# Side-chain swaps in a minibinder against ribosomal protein eS24

The target was small ribosomal subunit protein eS24 from unclassified Candidatus Bathyarchaeota.

Target sequence: MDIEVLEEFYNPLLERREVRFQVKHPGSATPERFKVRQALREVFNVDLDRLFILRLVTKTGMNVSEGICHIYENPENVKYLVPRHIYVKNLPPEERAKLKEAR

Starting binder: GKEEERWRELARKVFINLISKKRLGEKIEDYEFDQLRNLFWQKGRDKGMSEEEAEEFADRQLKKVKEIVAAGGKEEDRVAILNQ

Every structure and outcome here came from prediction, and none was measured.

## 1. Lys13→Val/Asn38→Val

The binder swaps Lys13→Val/Asn38→Val seemed to hurt predicted binding badly. Asn38, on helix 2, had hydrogen-bonded to the target backbone at Lys79 and Tyr80, which a valine side chain cannot do. Val13, on helix 1, still met target Leu13 and added Leu14. The lost bonds were the likelier culprit, though neither swap was tested alone. The starting design remained the baseline.

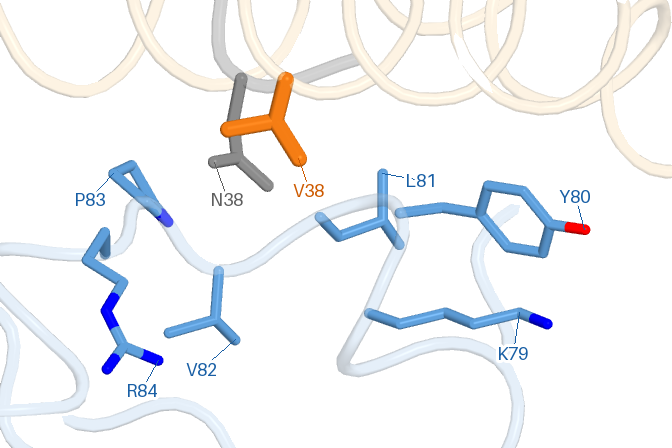
Asn38→Val beside target Lys79 through Arg84, with the old side chain gray, the new one orange and target residues blue. The close-ups each come from a single predicted structure, whose polar contacts are dashed; the description keeps to bonds found in a majority of the models.

## 2. Glu3→Ser

Altering the binder by Glu3→Ser left its modelled grip about as it was. This helix 1 glutamate had only grazed target Lys79 and Tyr80, and serine still grazed Tyr80, so there was apparently little to lose. The swap was not kept.

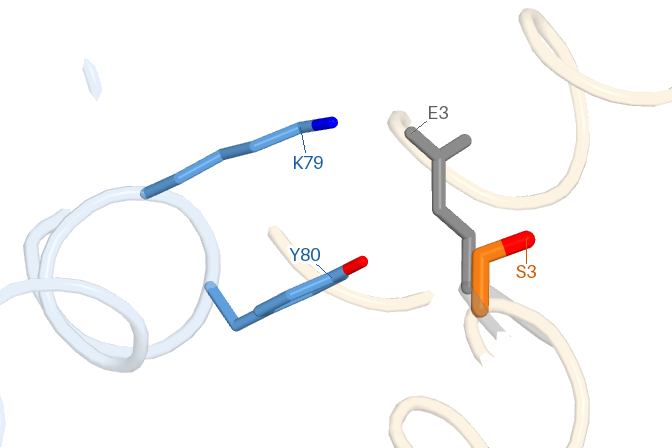
Glu3→Ser near target Lys79 and Tyr80.

## 3. Glu3→Asp/Tyr31→Arg

The outcome of Glu3→Asp/Tyr31→Arg was a large loss in predicted engagement. On helix 2, Tyr31 had rested against target Leu54, Ile68 and His70. Arginine kept only Leu54 and brought a positive charge close to target Arg55. Since Asp3 stayed peripheral, lost packing and repulsion at position 31 probably mattered most.

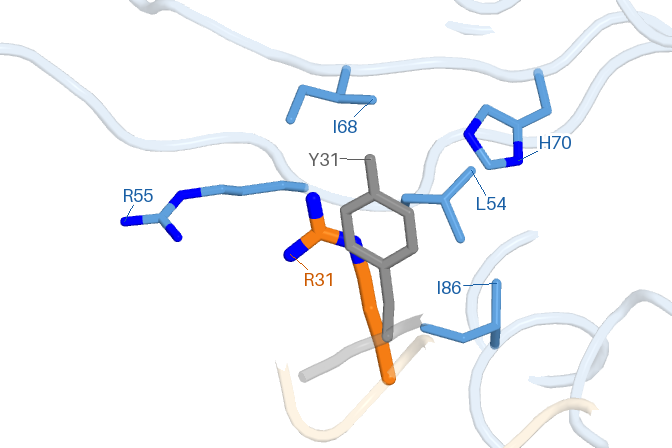
Tyr31→Arg among target Leu54, Arg55, Ile68 and His70.

## 4. Arg6→Tyr/Phe15→Met

In the Arg6→Tyr/Phe15→Met mutant, the computed hold on the target was stronger. Tyr6, on helix 1, traded arginine's salt bridge with target Glu76 for packing against that residue, while keeping the Asn77 hydrogen bond and Tyr80 contact. Binder Gln35 and Leu39 also reached target Leu81, and Gln35 bonded to His70. Met15 made no steady target contact but could have acted indirectly. Both swaps entered the baseline.

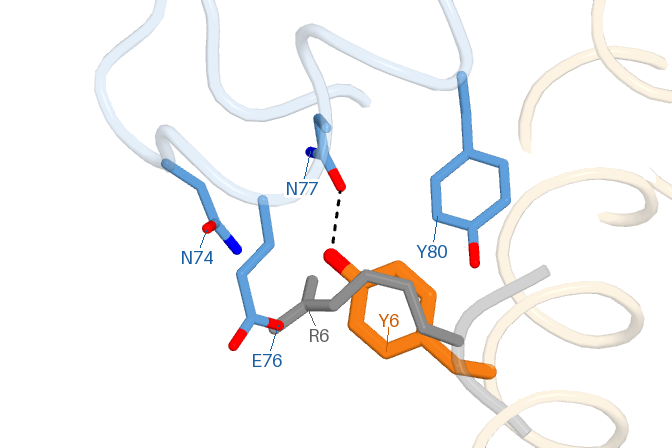
Arg6→Tyr beside target Glu76, Asn77 and Tyr80.

## 5. Tyr31→Asp

With Tyr31→Asp, predicted binding strength shrank. Aspartate only skimmed target Leu54 and Arg55, and binder Gln35 lost hydrogen bonds to target His70 and Tyr72. Mutants with either charge here had now fared poorly, suggesting that this patch favored the ring's broad surface.

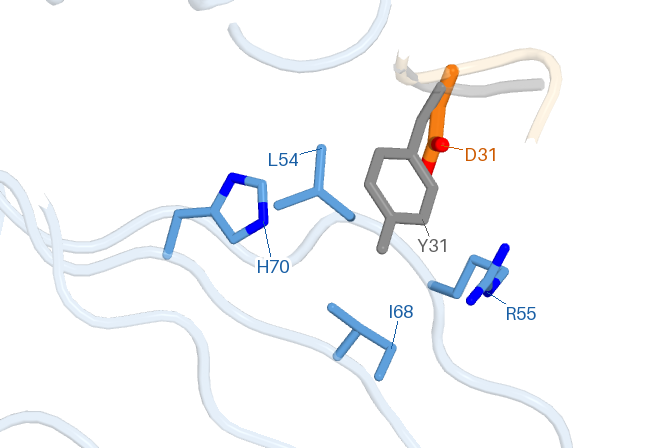
Tyr31→Asp with target Leu54, Arg55, Ile68 and His70.

## 6. Tyr6→Glu

The Tyr6→Glu swap appeared to hurt modelled binding. It gave up tyrosine's contacts with target Glu76, Asn77 and Tyr80 and placed a carboxylate near Glu76. Repulsion between the two acids plausibly added to the cost of lost packing.

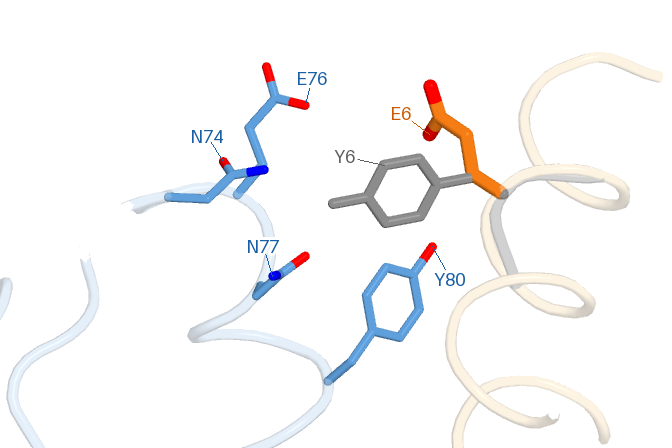
Tyr6→Glu near target Glu76, Asn77 and Tyr80.

## 7. Asn38→Lys

Changing the binder by Asn38→Lys loosened its predicted grip. Lysine still touched target Pro83 and bonded to the Lys79 backbone, but switched from the backbone of Tyr80 to that of Val82. Hydrogen bonding alone was apparently not enough, and the shorter, neutral amide probably fitted better.

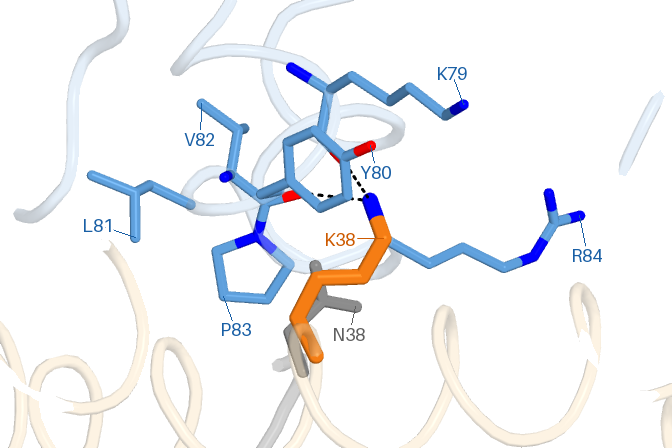
Asn38→Lys alongside target Lys79 through Arg84.

## 8. Gln42→Ile

The result of Gln42→Ile was an improvement in computed engagement. Both side chains lay against target Tyr80 from helix 2, but isoleucine likely gave the ring a better nonpolar partner. The gain came despite binder Glu3 losing a salt bridge to target Lys79, and binder Asn38 losing its bond to that residue's backbone. Ile42 joined the baseline.

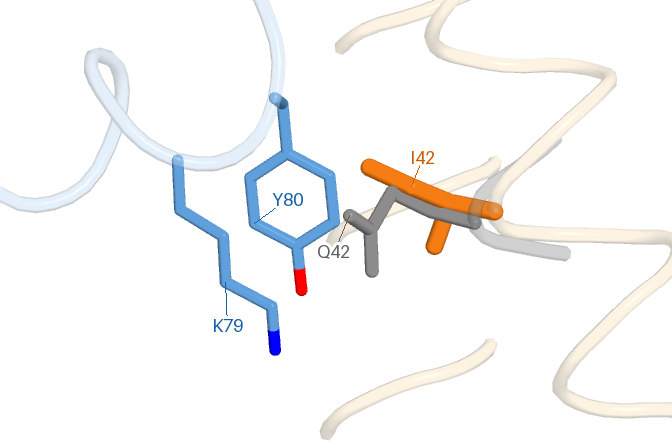
Gln42→Ile next to target Lys79 and Tyr80.

## 9. Gly1→Ser/Tyr6→Leu/Asn17→Gln

In the Gly1→Ser/Tyr6→Leu/Asn17→Gln mutant, the predicted hold was stronger. Leu6 kept only the contact with target Tyr80. Gln17, on helix 1, preserved the hydrogen bond to target Asn11 but left Leu14, and the terminal Ser1 had no steady partner.

Elsewhere, binder Asn38 regained its bond to the target's Lys79 backbone, Ile42 reached Lys79 and Asp34 met Pro83, while binder Tyr31 and Gln35 shed some contacts. This mixed picture singled out no swap, and all three went into the baseline.

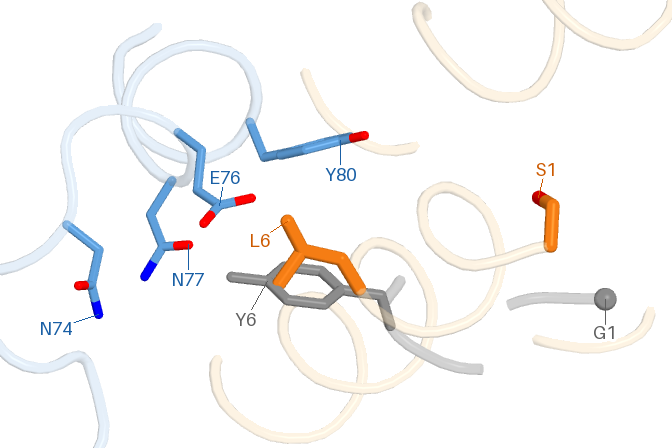
Tyr6→Leu and Gly1→Ser, with target Glu76, Asn77 and Tyr80.

## 10. Val14→Arg/Asp34→Gln

For Val14→Arg/Asp34→Gln, expected binding strength fell sharply. Val14, on helix 1, had sat at the fringe of target Leu14 and Leu81, while Asp34, on helix 2, had met Pro83 and His85. A bulky charge near those leucines may have been disruptive, but the mutant could not be placed reliably on the target, so the cause stayed open.

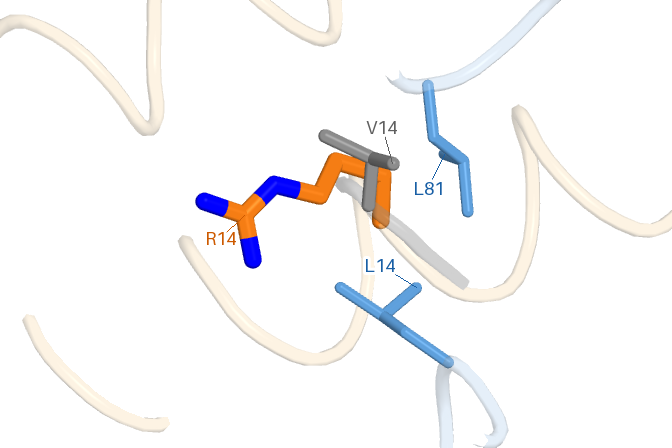
Val14→Arg with target Leu14 and Leu81.

## 11. Leu39→Lys

Leu39→Lys seemed to do serious harm to predicted binding. The helix 2 leucine had leaned on target Tyr80, whereas lysine found no stable contact. The binder shifted, losing Asn38's bond to the Tyr80 backbone and Ile42's contacts with target Lys79 and Tyr80. This nonpolar spot probably could not accommodate a charge.

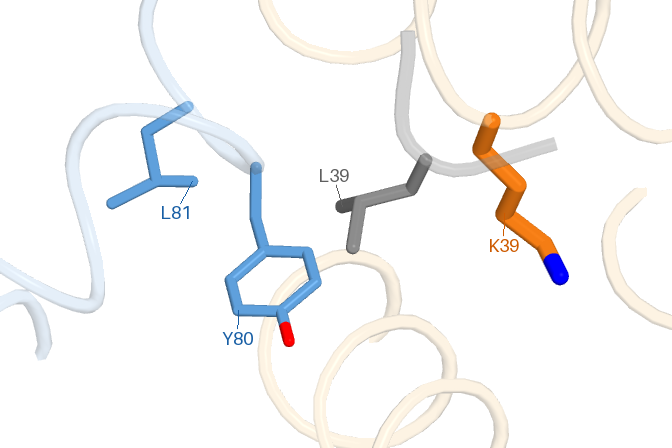
Leu39→Lys near target Tyr80 and Leu81.

## 12. Lys13→Arg

After Lys13→Arg, the binder's computed grip was much the same. Arginine stayed against target Leu13, added a hydrogen bond to its backbone and formed a salt bridge with Glu15. Such polar contacts may earn little when water competes for them. The baseline kept Lys13.

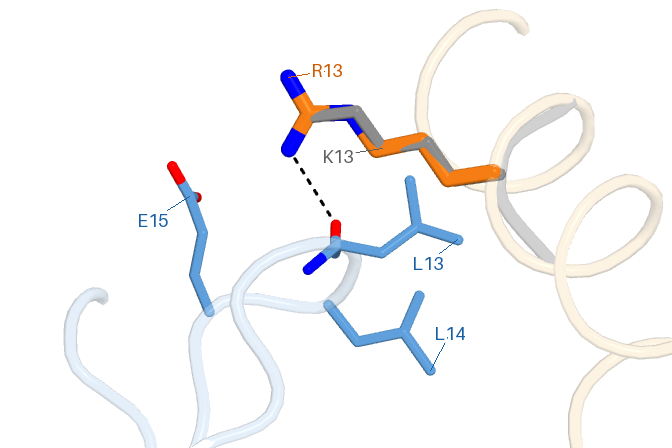
Lys13→Arg beside target Leu13, Leu14 and Glu15.

## 13. Glu3→Asn/Gln35→Leu

Glu3→Asn/Gln35→Leu brought a large loss in modelled engagement. Gln35, on helix 2, had hydrogen-bonded to target Arg16. Leucine touched target Leu81 instead, and binder Asn38 lost its bond to the Tyr80 backbone. Position 3 remained marginal, so the missing amide at 35 was the stronger suspect.

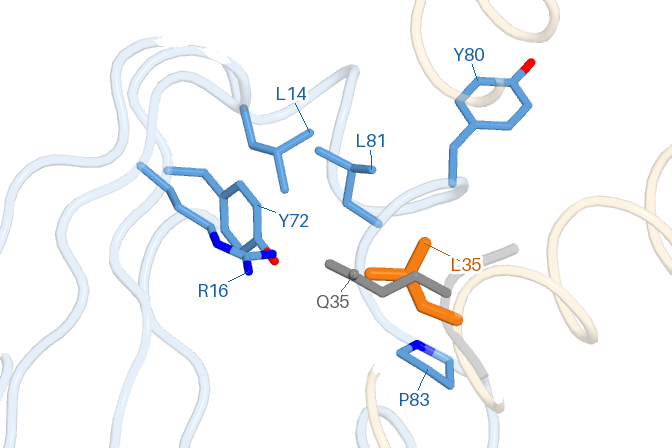
Gln35→Leu among target Arg16, Tyr72, Tyr80 and Leu81.

## 14. Gln17→Arg/Asn38→Glu

In the Gln17→Arg/Asn38→Glu mutant, the predicted hold was far weaker. Arg17 formed a salt bridge with target Glu18, and Glu38 another with target Arg84, but the hydrogen bonds to Asn11 and the Lys79 and Tyr80 backbone disappeared. Binder Arg37 also ended up near the like-charged Arg84. The new ion pairs apparently could not replace the amides, though the two swaps' effects were not separated.

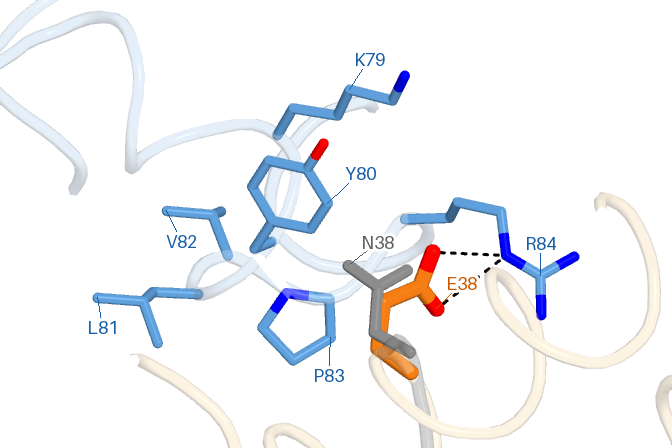
Asn38→Glu facing target Lys79 through Arg84.

## 15. Leu39→Val

With Leu39→Val, computed binding strength declined. Valine still touched target Tyr80, and the binder even gained contacts elsewhere, so the contacts did not explain the drop. Valine's shorter reach or lower helix propensity may have been responsible.

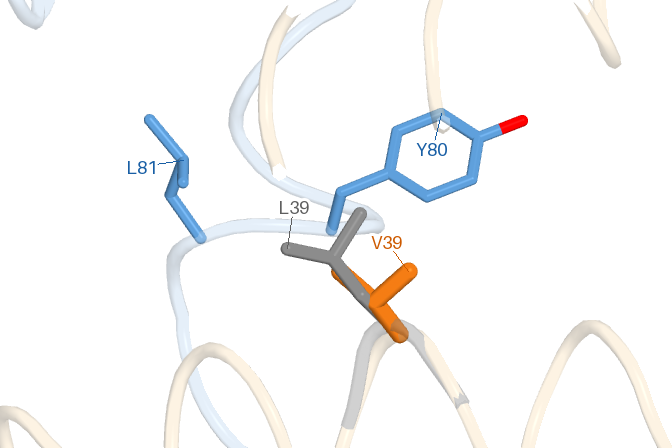
Leu39→Val by target Tyr80 and Leu81.

## 16. Leu6→Pro

The Leu6→Pro swap looked harmful to predicted binding. Proline maintained contact with target Tyr80, but binder Leu10 parted from target Asn77, and Ile42 from Lys79. Lacking a backbone NH, proline may have distorted the start of helix 1.

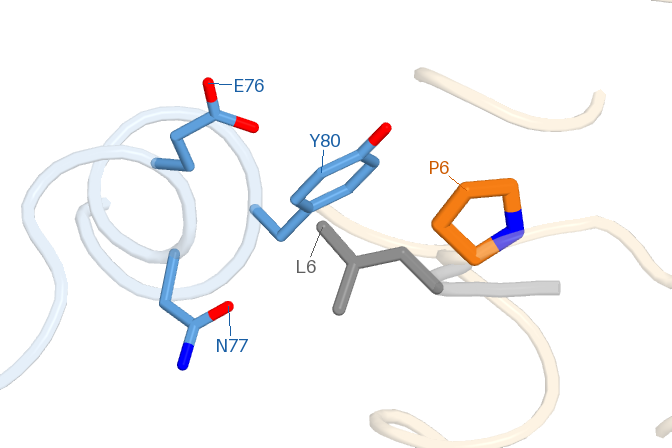
Leu6→Pro with target Glu76, Asn77 and Tyr80.

## 17. Leu6→Met/Leu10→Arg/Asn38→Ala

Altering the binder by Leu6→Met/Leu10→Arg/Asn38→Ala greatly loosened its modelled grip. Met6 still met target Tyr80. Arg10, on helix 1, bonded to target Asn77 but carried a charge up against Tyr80 and Leu81. Ala38 kept target Pro83 and lost the backbone hydrogen bonds. Either of the last two swaps could have been costly.

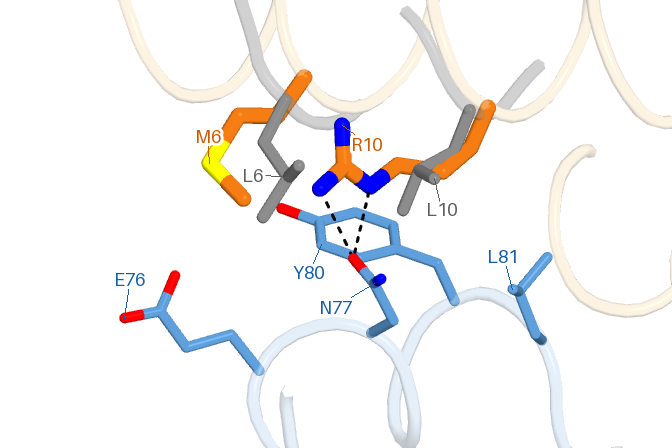
Leu10→Arg and Leu6→Met near target Asn77, Tyr80 and Leu81.

## 18. Leu6→Glu/Gln35→Ile

The outcome of Leu6→Glu/Gln35→Ile was a loss in predicted engagement. Glu6 scarcely reached target Tyr80, and Ile35 exchanged the bond to target Arg16 for nonpolar contact with Leu81 and Pro83. Binder Asn38 again let go of the Tyr80 backbone. Both swaps echoed earlier losses, so both may have contributed.

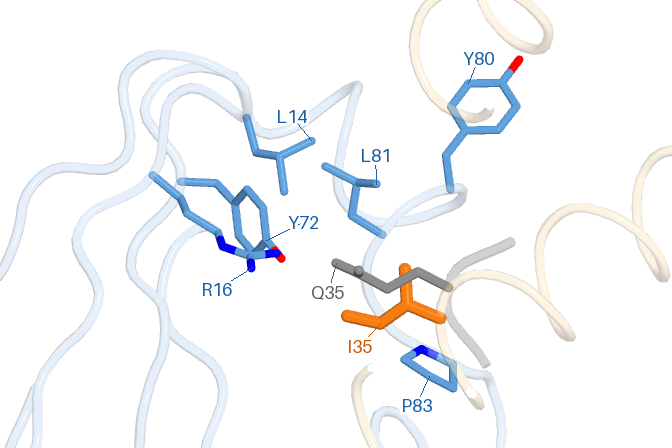
Gln35→Ile among target Arg16, Leu81 and Pro83.

## 19. Leu10→Phe

For Leu10→Phe, expected binding strength dropped. Phenylalanine touched target Asn77, Tyr80 and Leu81 as leucine had, but binder Trp7 lost contact with Tyr80, and Asn38 lost its bond to that residue's backbone. The larger side chain probably crowded its neighbors out of place.

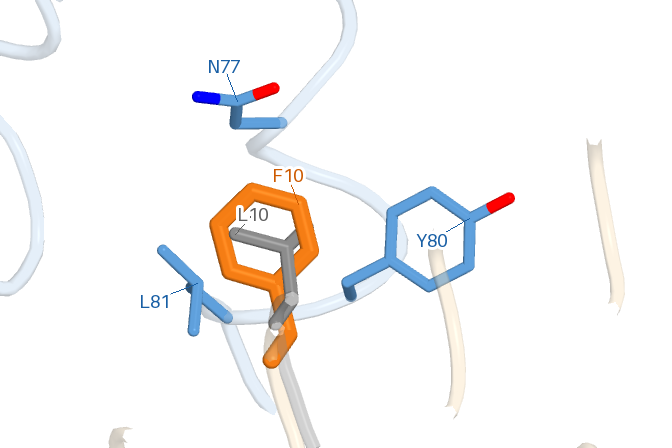
Leu10→Phe against target Asn77, Tyr80 and Leu81.

## The best design and what the target wanted

Mutant 9 was the best overall, with a confidently modelled interface and far better predicted binding than the starting design. Its net swaps were Gly1→Ser/Arg6→Leu/Phe15→Met/Asn17→Gln/Gln42→Ile.

Final binder: SKEEELWRELARKVMIQLISKKRLGEKIEDYEFDQLRNLFWIKGRDKGMSEEEAEEFADRQLKKVKEIVAAGGKEEDRVAILNQ

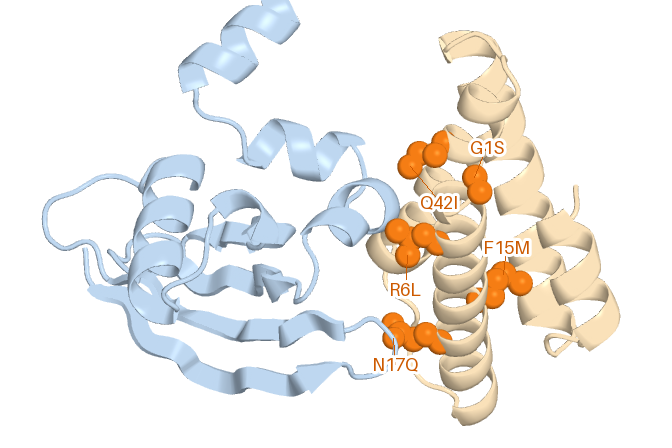
The whole final complex, with the target pale blue, the binder pale orange and side chains that differ from the start as orange spheres.

The predictions favored a nonpolar cradle around target Tyr80, built from binder Leu6, Trp7, Leu10, Leu39 and Ile42. Size seemed to matter, since leucine beat phenylalanine at 10 and valine at 39. Ile42 was the only improvement traced to a single swap.

Beside that cradle, they favored neutral amides: binder Asn38 for the target's Lys79 and Tyr80 backbone and, on evidence from combined swaps only, Gln35 for target Arg16. Every mutant that lost the Tyr80 backbone bond fared worse. Binder Tyr31 supplied a useful aromatic surface for target Leu54 and His70. Binder Lys13 and Ile16 covered target Leu13, with arginine tolerated at 13, and an amide at 17 reached target Asn11.

The predictions argued against proline or glutamate at binder position 6, charged replacements at 31, 38 and 39, and probably nonpolar ones at 35 and 38. They gave little reason to chase extra salt bridges, especially at the expense of snug packing or a well-placed amide.